# Nanobody mutations at the surface of a BrnT family toxin

An exposed phenylalanine on a strand of the target, a bacterial BrnT family toxin, marks the site where CDR1 and CDR3 of a 115-residue nanobody converge. Every structure and binding effect described here is computed rather than measured.

Target sequence: MRFEWDPGKATANLKKHGVSFEEAKTVFYDEFAVQFFDDAHSGQEDRFIMLGMSSEANLLVVCHCEREGEDVVRIISARKATKSETRHYSGG

Starting nanobody: QLQLVESGGGLVQAGGSMRLSCAASRNVSNMQMGWHRQAPGKQRELVAKILRSGTELADSVKGRFTISRDNTKNTVYLQMNSLKVEDTAVYYCAAPAGFSDDAYWGQGTQVTVSS

Folding the sequences together gives this model.
């Protein structure tokens, strides 16, 4: 599994949300992460939301799309989950 | 939009086996997917759920049903063994629609178990 992102968006996301895309990619290795289809933001390109635990022990909401089948994950945005969103993560 | 299409239902004798398929129009490999059923005059009930790392089965089907996924085909399966007349229902495939209680549903496939 390979990751890519726009460096400018990564910088803006860190400033706005306090979450680096380096941390965000670690969510994809959480066995208990839950993925949703992001119908509201899907158009020509399918977008997904991954709710999962990062290597920093933060529960994150990571917006992404898939490239080259499922071989490449493009990270679009990342933030900490809200209290209500935490209910969708069952963890272990 | 995510579309789900169930297939594989039909008529089967009690004690028999049947496999249902749920084909998805998008990648569902990391999604929480479920099979539900609705018998005549009853409310729809969860039968089986598949998560990224595991499965959960309703008590009424434990030991008889298995849920699995083929990520190369974007398809979720429900293997039903030792079928009982009580398993007669329309079986629906479901996927979560974001952080709401909403779900994407298929059209359903009828399973009829005769004695």
């Amino acid at each position: 599994m390979r990751f890519e992102w726009d460096p400018g968006k990564a910088t803006a996301n860190l400033k706005k949300h306090g979450v680096s895309f380096e941390e965000a990619k670690t969510v994809f290795y959480d066995e208990f992460a839950v993925q949703f289809f992001d119908d509201a933001h899907s158009g020509q390109e399918d977008r997904f939301i991954m709710l999962g635990m990062s290597s920093e022990a933060n529960l994150l909401v990571v917006c992404h799309c898939e490239r080259e089948g499922e071989d490449v994950v493009r990270i679009i945005s990342a933030r900490k989950a809200t209290k209500s969103e935490t209910r969708h993560y069952s963890g272990g | 939009q995510l579309q789900l299409v169930e297939s594989g239902g039909g008529l089967v004798q009690a004690g028999g086996s049947m496999r249902l398929s749920c084909a998805a129009s998008r990648n569902v490999s990391n999604m929480q997917m479920g099979w539900h059923r609705q018998a005549p005059g009853k409310q729809r009930e969860l039968v089986a759920k598949i998560l990224r790392s595991g499965t959960e089965l309703a008590d009424s089907v434990k030991g008889r049903f298995t849920i699995s996924r083929d990520n190369t085909k974007n398809t979720v399966y429900l293997q039903m063994n030792s079928l009982k007349v009580e398993d007669t229902a329309v079986y629906y495939c479901a996927a979560p629609a974001g952080f709401s209680d909403d779900a994407y549903w298929g059209q359903g496939t009828q399973v009829t178990v005769s004695s």

Numbering is sequential along each chain, not by an antibody scheme, and residues belong to the binder unless marked as the target's. The central phenylalanine, target Phe36, meets binder Met31, Pro96 and Phe99. Each round mutates the baseline, the best design so far, and only a predicted improvement is carried forward.

## Round 1: alanine in place of Tyr104

The Ala104 variant's predicted binding is weaker than that of the baseline. In CDR3, Tyr104 only grazes target Phe37 and Asp39, and alanine makes no lasting contact. Although Met31 gains packing against target Phe48, the design suffers, so the ring may support the loop or the interface edge.

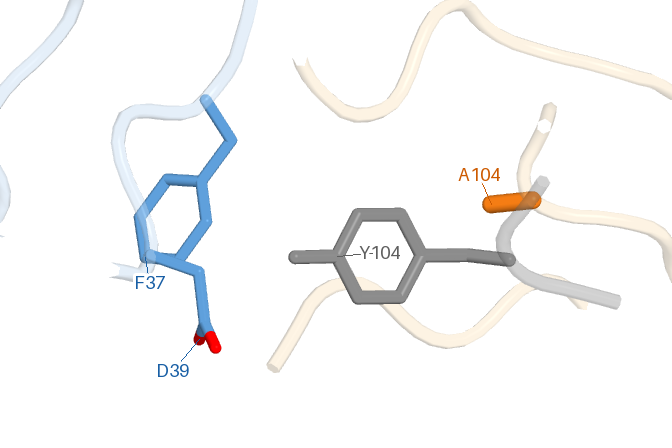
Alanine (orange) in place of Tyr104 (gray), with target Phe37 and Asp39 (blue). These views use one predicted model apiece and draw its polar contacts as dashes; the text counts only contacts that most of the models share.

## Round 2: glycine in place of Ser29, lysine in place of Asn30

Modelled binding after these CDR1 mutations is weaker. Neither residue at position 29 engages the target steadily. Lys30 gains a salt bridge to target Glu66 but loses asparagine's backbone hydrogen bond to target Gln35 and its packing against target Met50. Arg52 also releases the backbone of target Asp30. The two mutations' effects cannot be separated here.

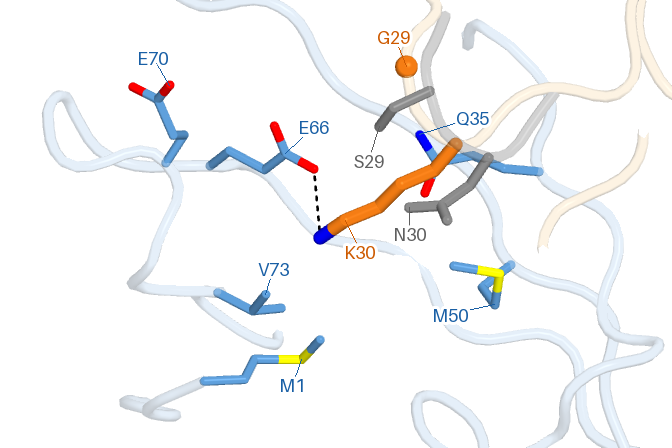
Glycine in place of Ser29 and lysine in place of Asn30, with target Gln35, Met50 and Glu66.

## Round 3: histidine in place of Arg52

The prediction for His52 is a large setback. From CDR2, Arg52 donates hydrogen bonds to the backbone of target Phe28 and Asp30 and rests against target Ala33. The variant cannot be placed reliably, plausibly because the shorter histidine cannot reproduce those bonds.

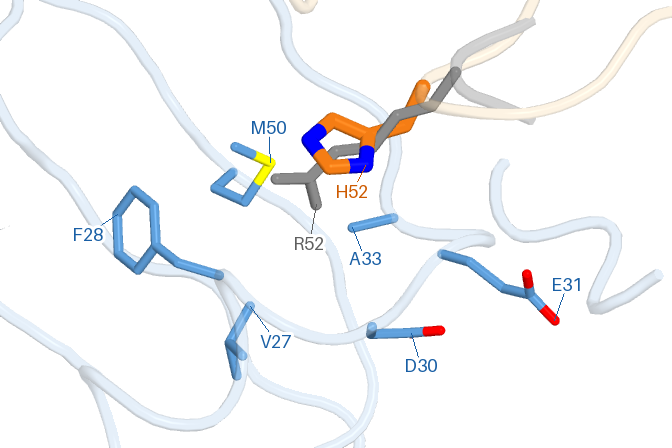
Histidine in place of Arg52, with target Phe28, Asp30 and Ala33.

## Round 4: methionine in place of Tyr104

Swapping in Met104 is expected to leave the nanobody a weaker binder. The light contact with target Phe37 and Asp39 disappears again, suggesting that a flexible hydrophobic chain is no substitute for the ring.

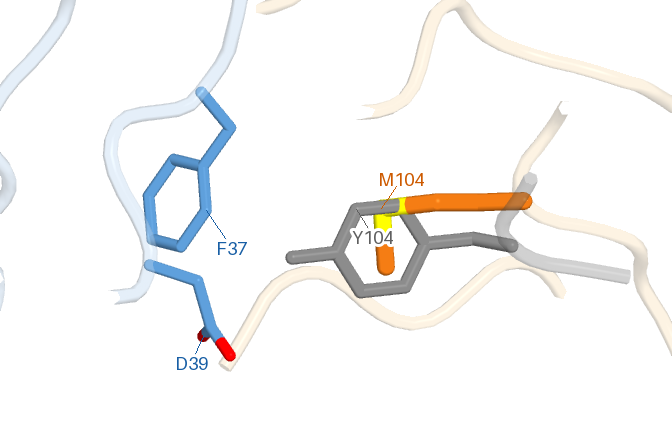
Methionine in place of Tyr104, with target Phe37 and Asp39.

## Round 5: arginine in place of Gln32, valine in place of Ala97

This variant looks like a better binder in the models and becomes the baseline. In CDR1, Gln32 merely brushes target Val34 and Gln35, whereas Arg32 lies against target Val34 and Gly92 and hydrogen-bonds to the backbone of target His88. Asn27 and Met31 gain contact with target Phe48, while Arg52 loses its packing against target Ala33. Arginine's reach is a plausible cause, but Val97, though as detached from the target as alanine, could help by shaping CDR3.

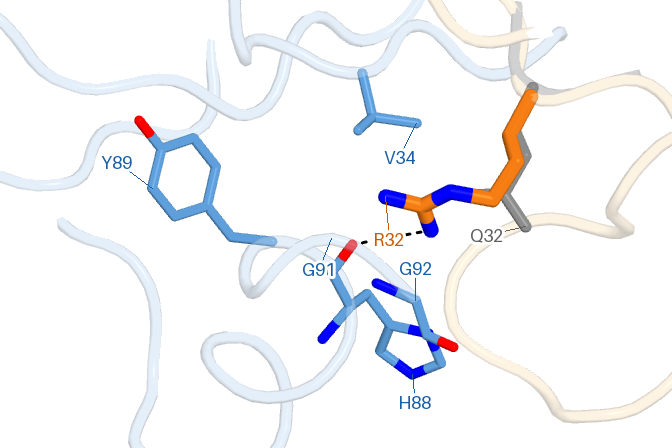
Arginine in place of Gln32, with target Val34, His88 and Gly92.

## Round 6: lysine in place of Asn30

With Lys30 as the only mutation, computed binding is weaker than that of the baseline. Lysine keeps the contacts with target Gln35 and Met50 and adds a salt bridge to target Glu66. Neighbouring Met31, however, loses its packing against target Phe37 and Phe48, which may cost more than the charge pair returns.

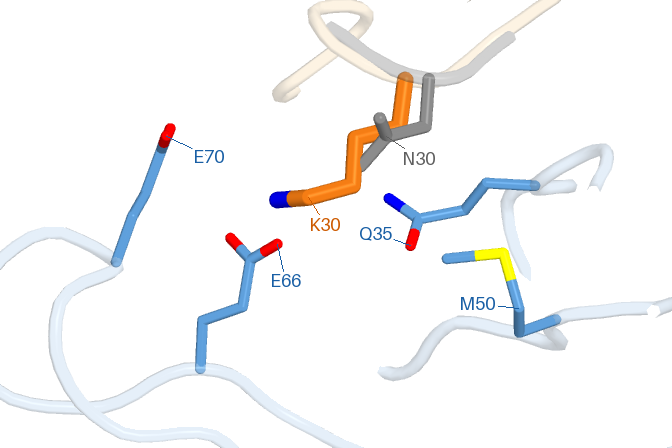
Lysine in place of Asn30, with target Gln35, Met50 and Glu66.

## Round 7: glutamate in place of Gly98

Predicted binding after this mutation is stronger, and Glu98 joins the baseline. Glycine scarcely reaches target Phe36, while glutamate settles against target Phe36 and Ile49. Its methylene groups probably fill space beside CDR3. The gain comes despite the nearby like charge of target Asp38 and the loss of hydrogen bonds from Phe99 to target His88 and from Tyr104 to target Asp39.

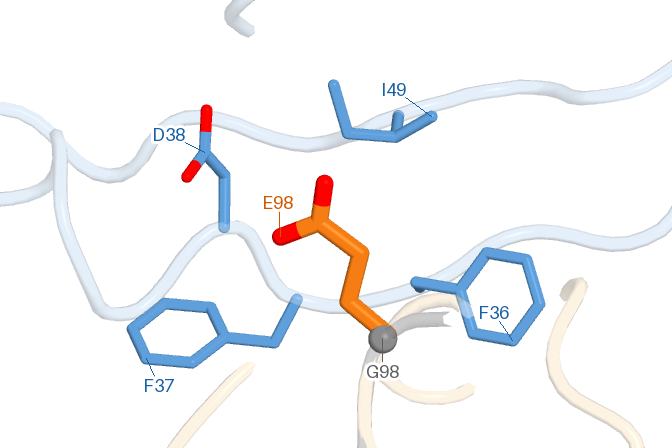
Glutamate in place of Gly98, with target Phe36, Asp38 and Ile49.

## Round 8: histidine in place of Arg52

On this baseline, the computed result for His52 is again a large setback. Histidine touches target Glu31 and bonds to its backbone, but gives up arginine's bonds to target Phe28 and Asp30 and its contact with target Ala33. It appears to span too little of this loop.

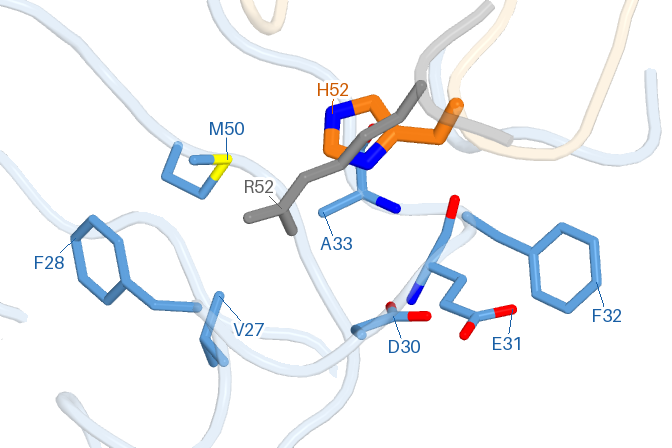
Histidine in place of Arg52, with target Phe28, Asp30, Glu31 and Ala33.

## Round 9: aspartate in place of Asn30, histidine in place of Phe99

Introducing this pair is predicted to leave a far weaker binder. Phe99 normally sits among target Phe36, Ile49, Leu51, Val61, Glu85 and His88, a largely hydrophobic pocket that a polar ring may suit poorly. Asp30 could also repel target Glu66. No dependable bound arrangement emerges, so both explanations are tentative.

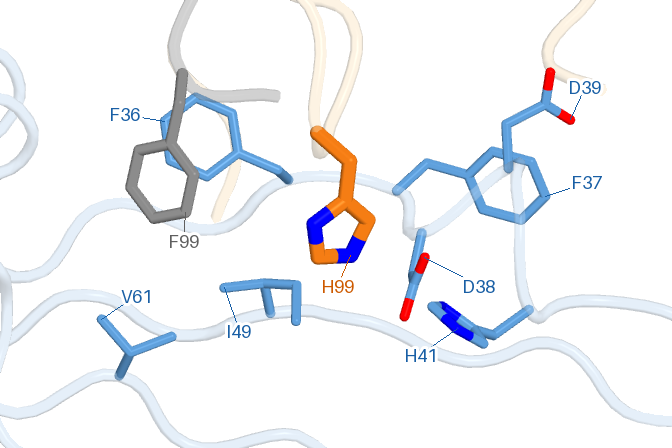
Histidine in place of Phe99, laid onto the earlier design's pose, with target Phe36, Ile49 and Val61.

## Round 10: leucine in place of Glu56, methionine in place of Pro96

As modelled, this variant looks like a much worse binder than the baseline. Glu56 in CDR2 only skims target Gly92, while Pro96 rests on target Phe36. Losing proline may loosen CDR3, but the variant's placement is uncertain and neither mutation is tested alone.

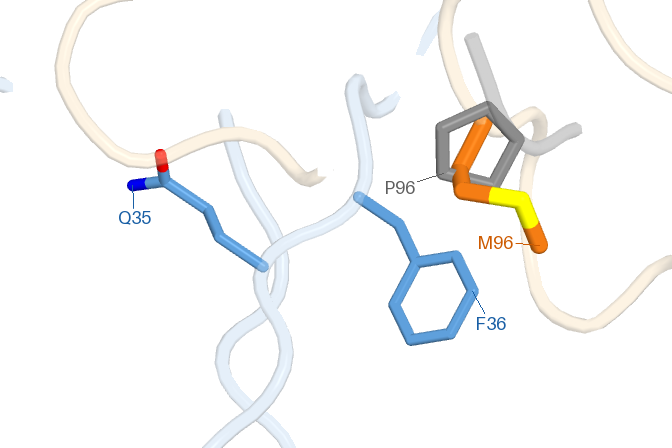
Methionine in place of Pro96, with target Gln35 and Phe36.

## Round 11: proline in place of Tyr104

The Pro104 variant's expected binding is far weaker than the baseline's. Proline loses tyrosine's glancing contacts. Pro96 and Glu98 gain backbone hydrogen bonds to target Phe37, but Gln1 releases target Asp39 and Asn27 stops packing against target Phe48 and Glu66. These scattered changes suggest that proline distorts the base of CDR3 and shifts the fit.

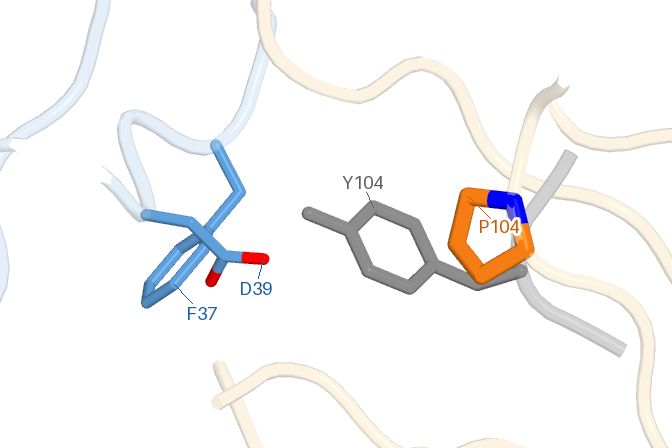
Proline in place of Tyr104, with target Phe37 and Asp39.

## Round 12: phenylalanine in place of Arg32

Computed binding after this mutation is weaker. In the baseline, Arg32 lies against target Val34 and now bonds to the backbone of target Tyr89. Phenylalanine only brushes target Val34 and Gln35, and its lack of a side-chain hydrogen-bond donor probably contributes to the loss.

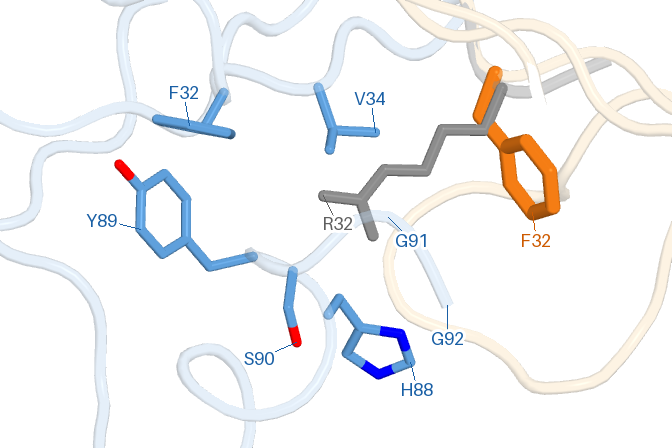
Phenylalanine in place of Arg32, with target Val34 and Tyr89.

## Round 13: leucine in place of Arg52, lysine in place of Glu56

The prediction for this pair is a major setback. Leu52 covers target Glu31, Phe32 and Ala33 but cannot make arginine's hydrogen bonds, and Lys56 loses the faint contact with target Gly92. Packing seems a poor replacement for those bonds, although Lys56 may share the blame.

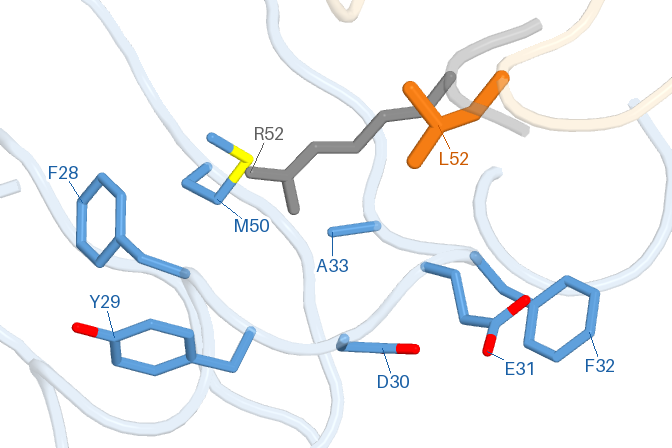
Leucine in place of Arg52, with target Glu31, Phe32 and Ala33.

## Round 14: asparagine in place of Arg26, threonine in place of Asn30

Swapping in these CDR1 residues is expected to leave a much weaker binder. Asn26 still touches target Phe37 and Asp46, but the salt bridge to the latter becomes a hydrogen bond. Thr30 bonds to target Gln35 yet loses the backbone pairing and the packing against target Gln35 and Met50. Either mutation could account for the decline.

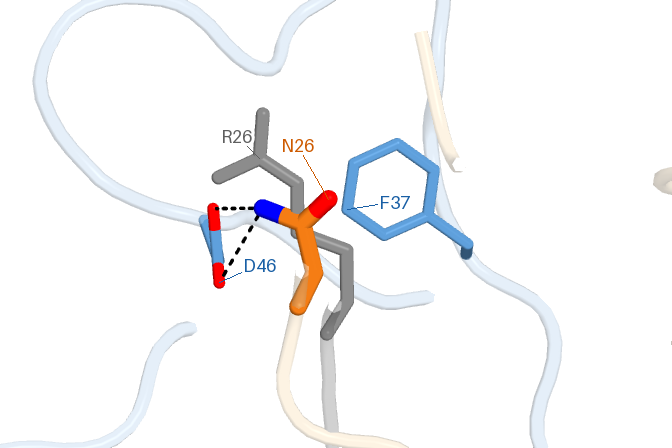
Asparagine in place of Arg26, with target Phe37 and Asp46.

## Round 15: aspartate in place of both Asn30 and Arg52

The double aspartate variant looks like a far worse binder in the prediction. It has no reliable placement, whereas the baseline holds target Gln35 through Asn30 and the target's loop backbone through Arg52. Carboxylates probably suit neither those backbone carbonyls nor the acidic surface nearby.

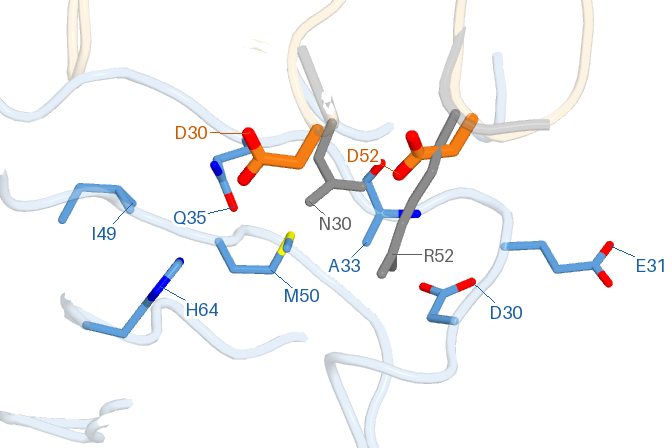
Aspartate in place of Asn30 and Arg52, laid onto the earlier design's pose, with target Asp30, Glu31 and Gln35.

## Round 16: tyrosine in place of Arg32, lysine in place of Arg52

This variant's modelled binding is far weaker than that of the baseline. Tyr32 loses arginine's hold on target Val34 and Tyr89. Lys52 preserves the bonds to target Phe28 and Asp30 but not the packing against target Glu31 and Ala33, and Asn30 loses its backbone pairing with target Gln35. Keeping a positive charge at position 52 is not enough in this combination.

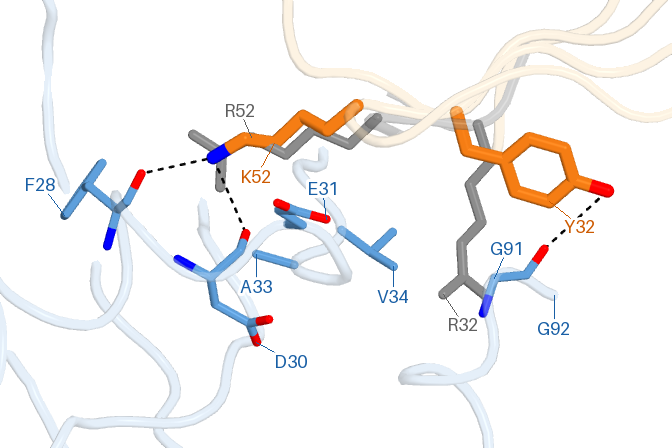
Tyrosine in place of Arg32 and lysine in place of Arg52, with target Phe28, Asp30 and Val34.

## Round 17: lysine in place of Asn30, leucine in place of Gly54

Predicted binding after these mutations is stronger, and both enter the baseline. Lys30 retains asparagine's contacts with target Gln35 and Met50. In CDR2, Leu54 reaches target Phe32 where glycine has no stable contact, and Leu51 now meets target Val34. Arg52 trades its bond to the backbone of target Phe28 for one to that of target Glu31. Because Lys30 alone is unfavorable in round 6, the new hydrophobic packing is the likelier cause, though Leu54 is not tested separately.

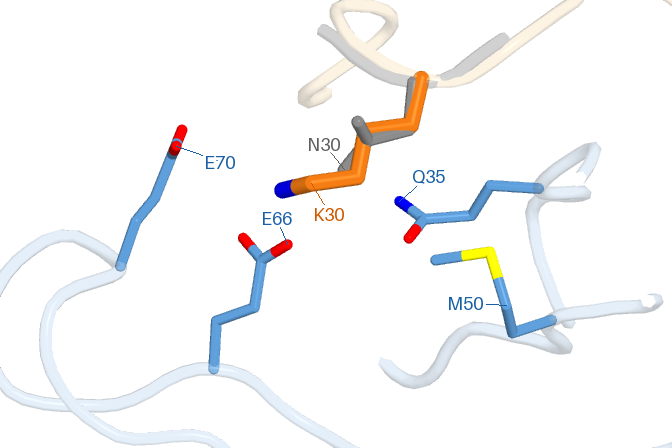
Lysine in place of Asn30, with target Gln35 and Met50.

## Round 18: phenylalanine in place of Lys30

The computed result for Phe30 is a setback. The backbone bond to target Gln35 and the packing against target Gln35 and Met50 persist, while Asn27 loses its hydrogen bond to target Glu70. The contacts at position 30 itself do not explain the decline.

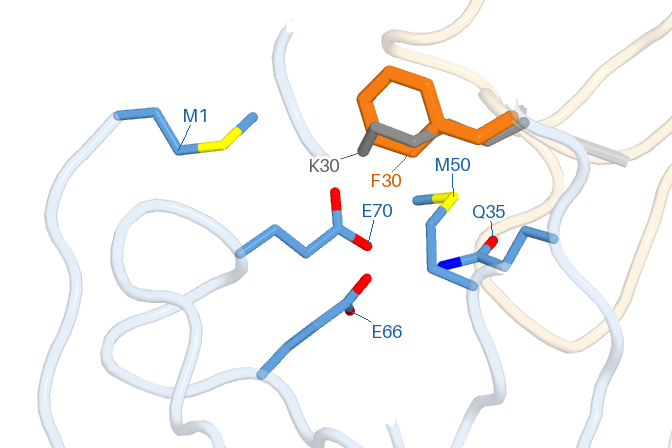
Phenylalanine in place of Lys30, with target Gln35, Met50 and Glu70.

## The final design

The best design comes from round 17 and carries Lys30, Arg32, Leu54, Val97 and Glu98. It is predicted to bind far better than the starting nanobody, and its interface is modelled with confidence.

Final sequence: QLQLVESGGGLVQAGGSMRLSCAASRNVSKMRMGWHRQAPGKQRELVAKILRSLTELADSVKGRFTISRDNTKNTVYLQMNSLKVEDTAVYYCAAPVEFSDDAYWGQGTQVTVSS

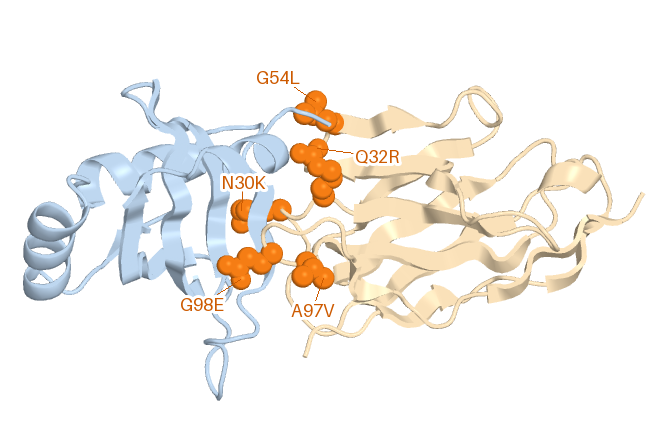
The final complex, with the target pale blue, the binder pale orange and side chains that differ from the start as orange spheres.

## What the target wants from a binder

The predictions favor close packing around target Phe36, supplied by Met31, Pro96, Glu98 and Phe99, with the last reaching into the hydrophobic pocket. Side chains in place of glycine feature in the gains: Glu98 on its own, and Leu54, against target Phe32, in combination with Lys30.

Around this core, the models favor long hydrogen-bond donors. Arg52 grips the target's loop backbone, and every variant replacing it fares far worse. Arg32 lies along target Val34, and Arg26 pairs with target Asp46. Position 30 pairs with the backbone of target Gln35, using asparagine or, alongside Leu54, lysine.

The predictions disfavor aromatic rings at positions 30 and 32, the variants carrying aspartate at position 30, and replacement of Tyr104, especially by proline, despite its light contact. An added salt bridge or hydrogen bond does not ensure better predicted binding when existing packing is lost.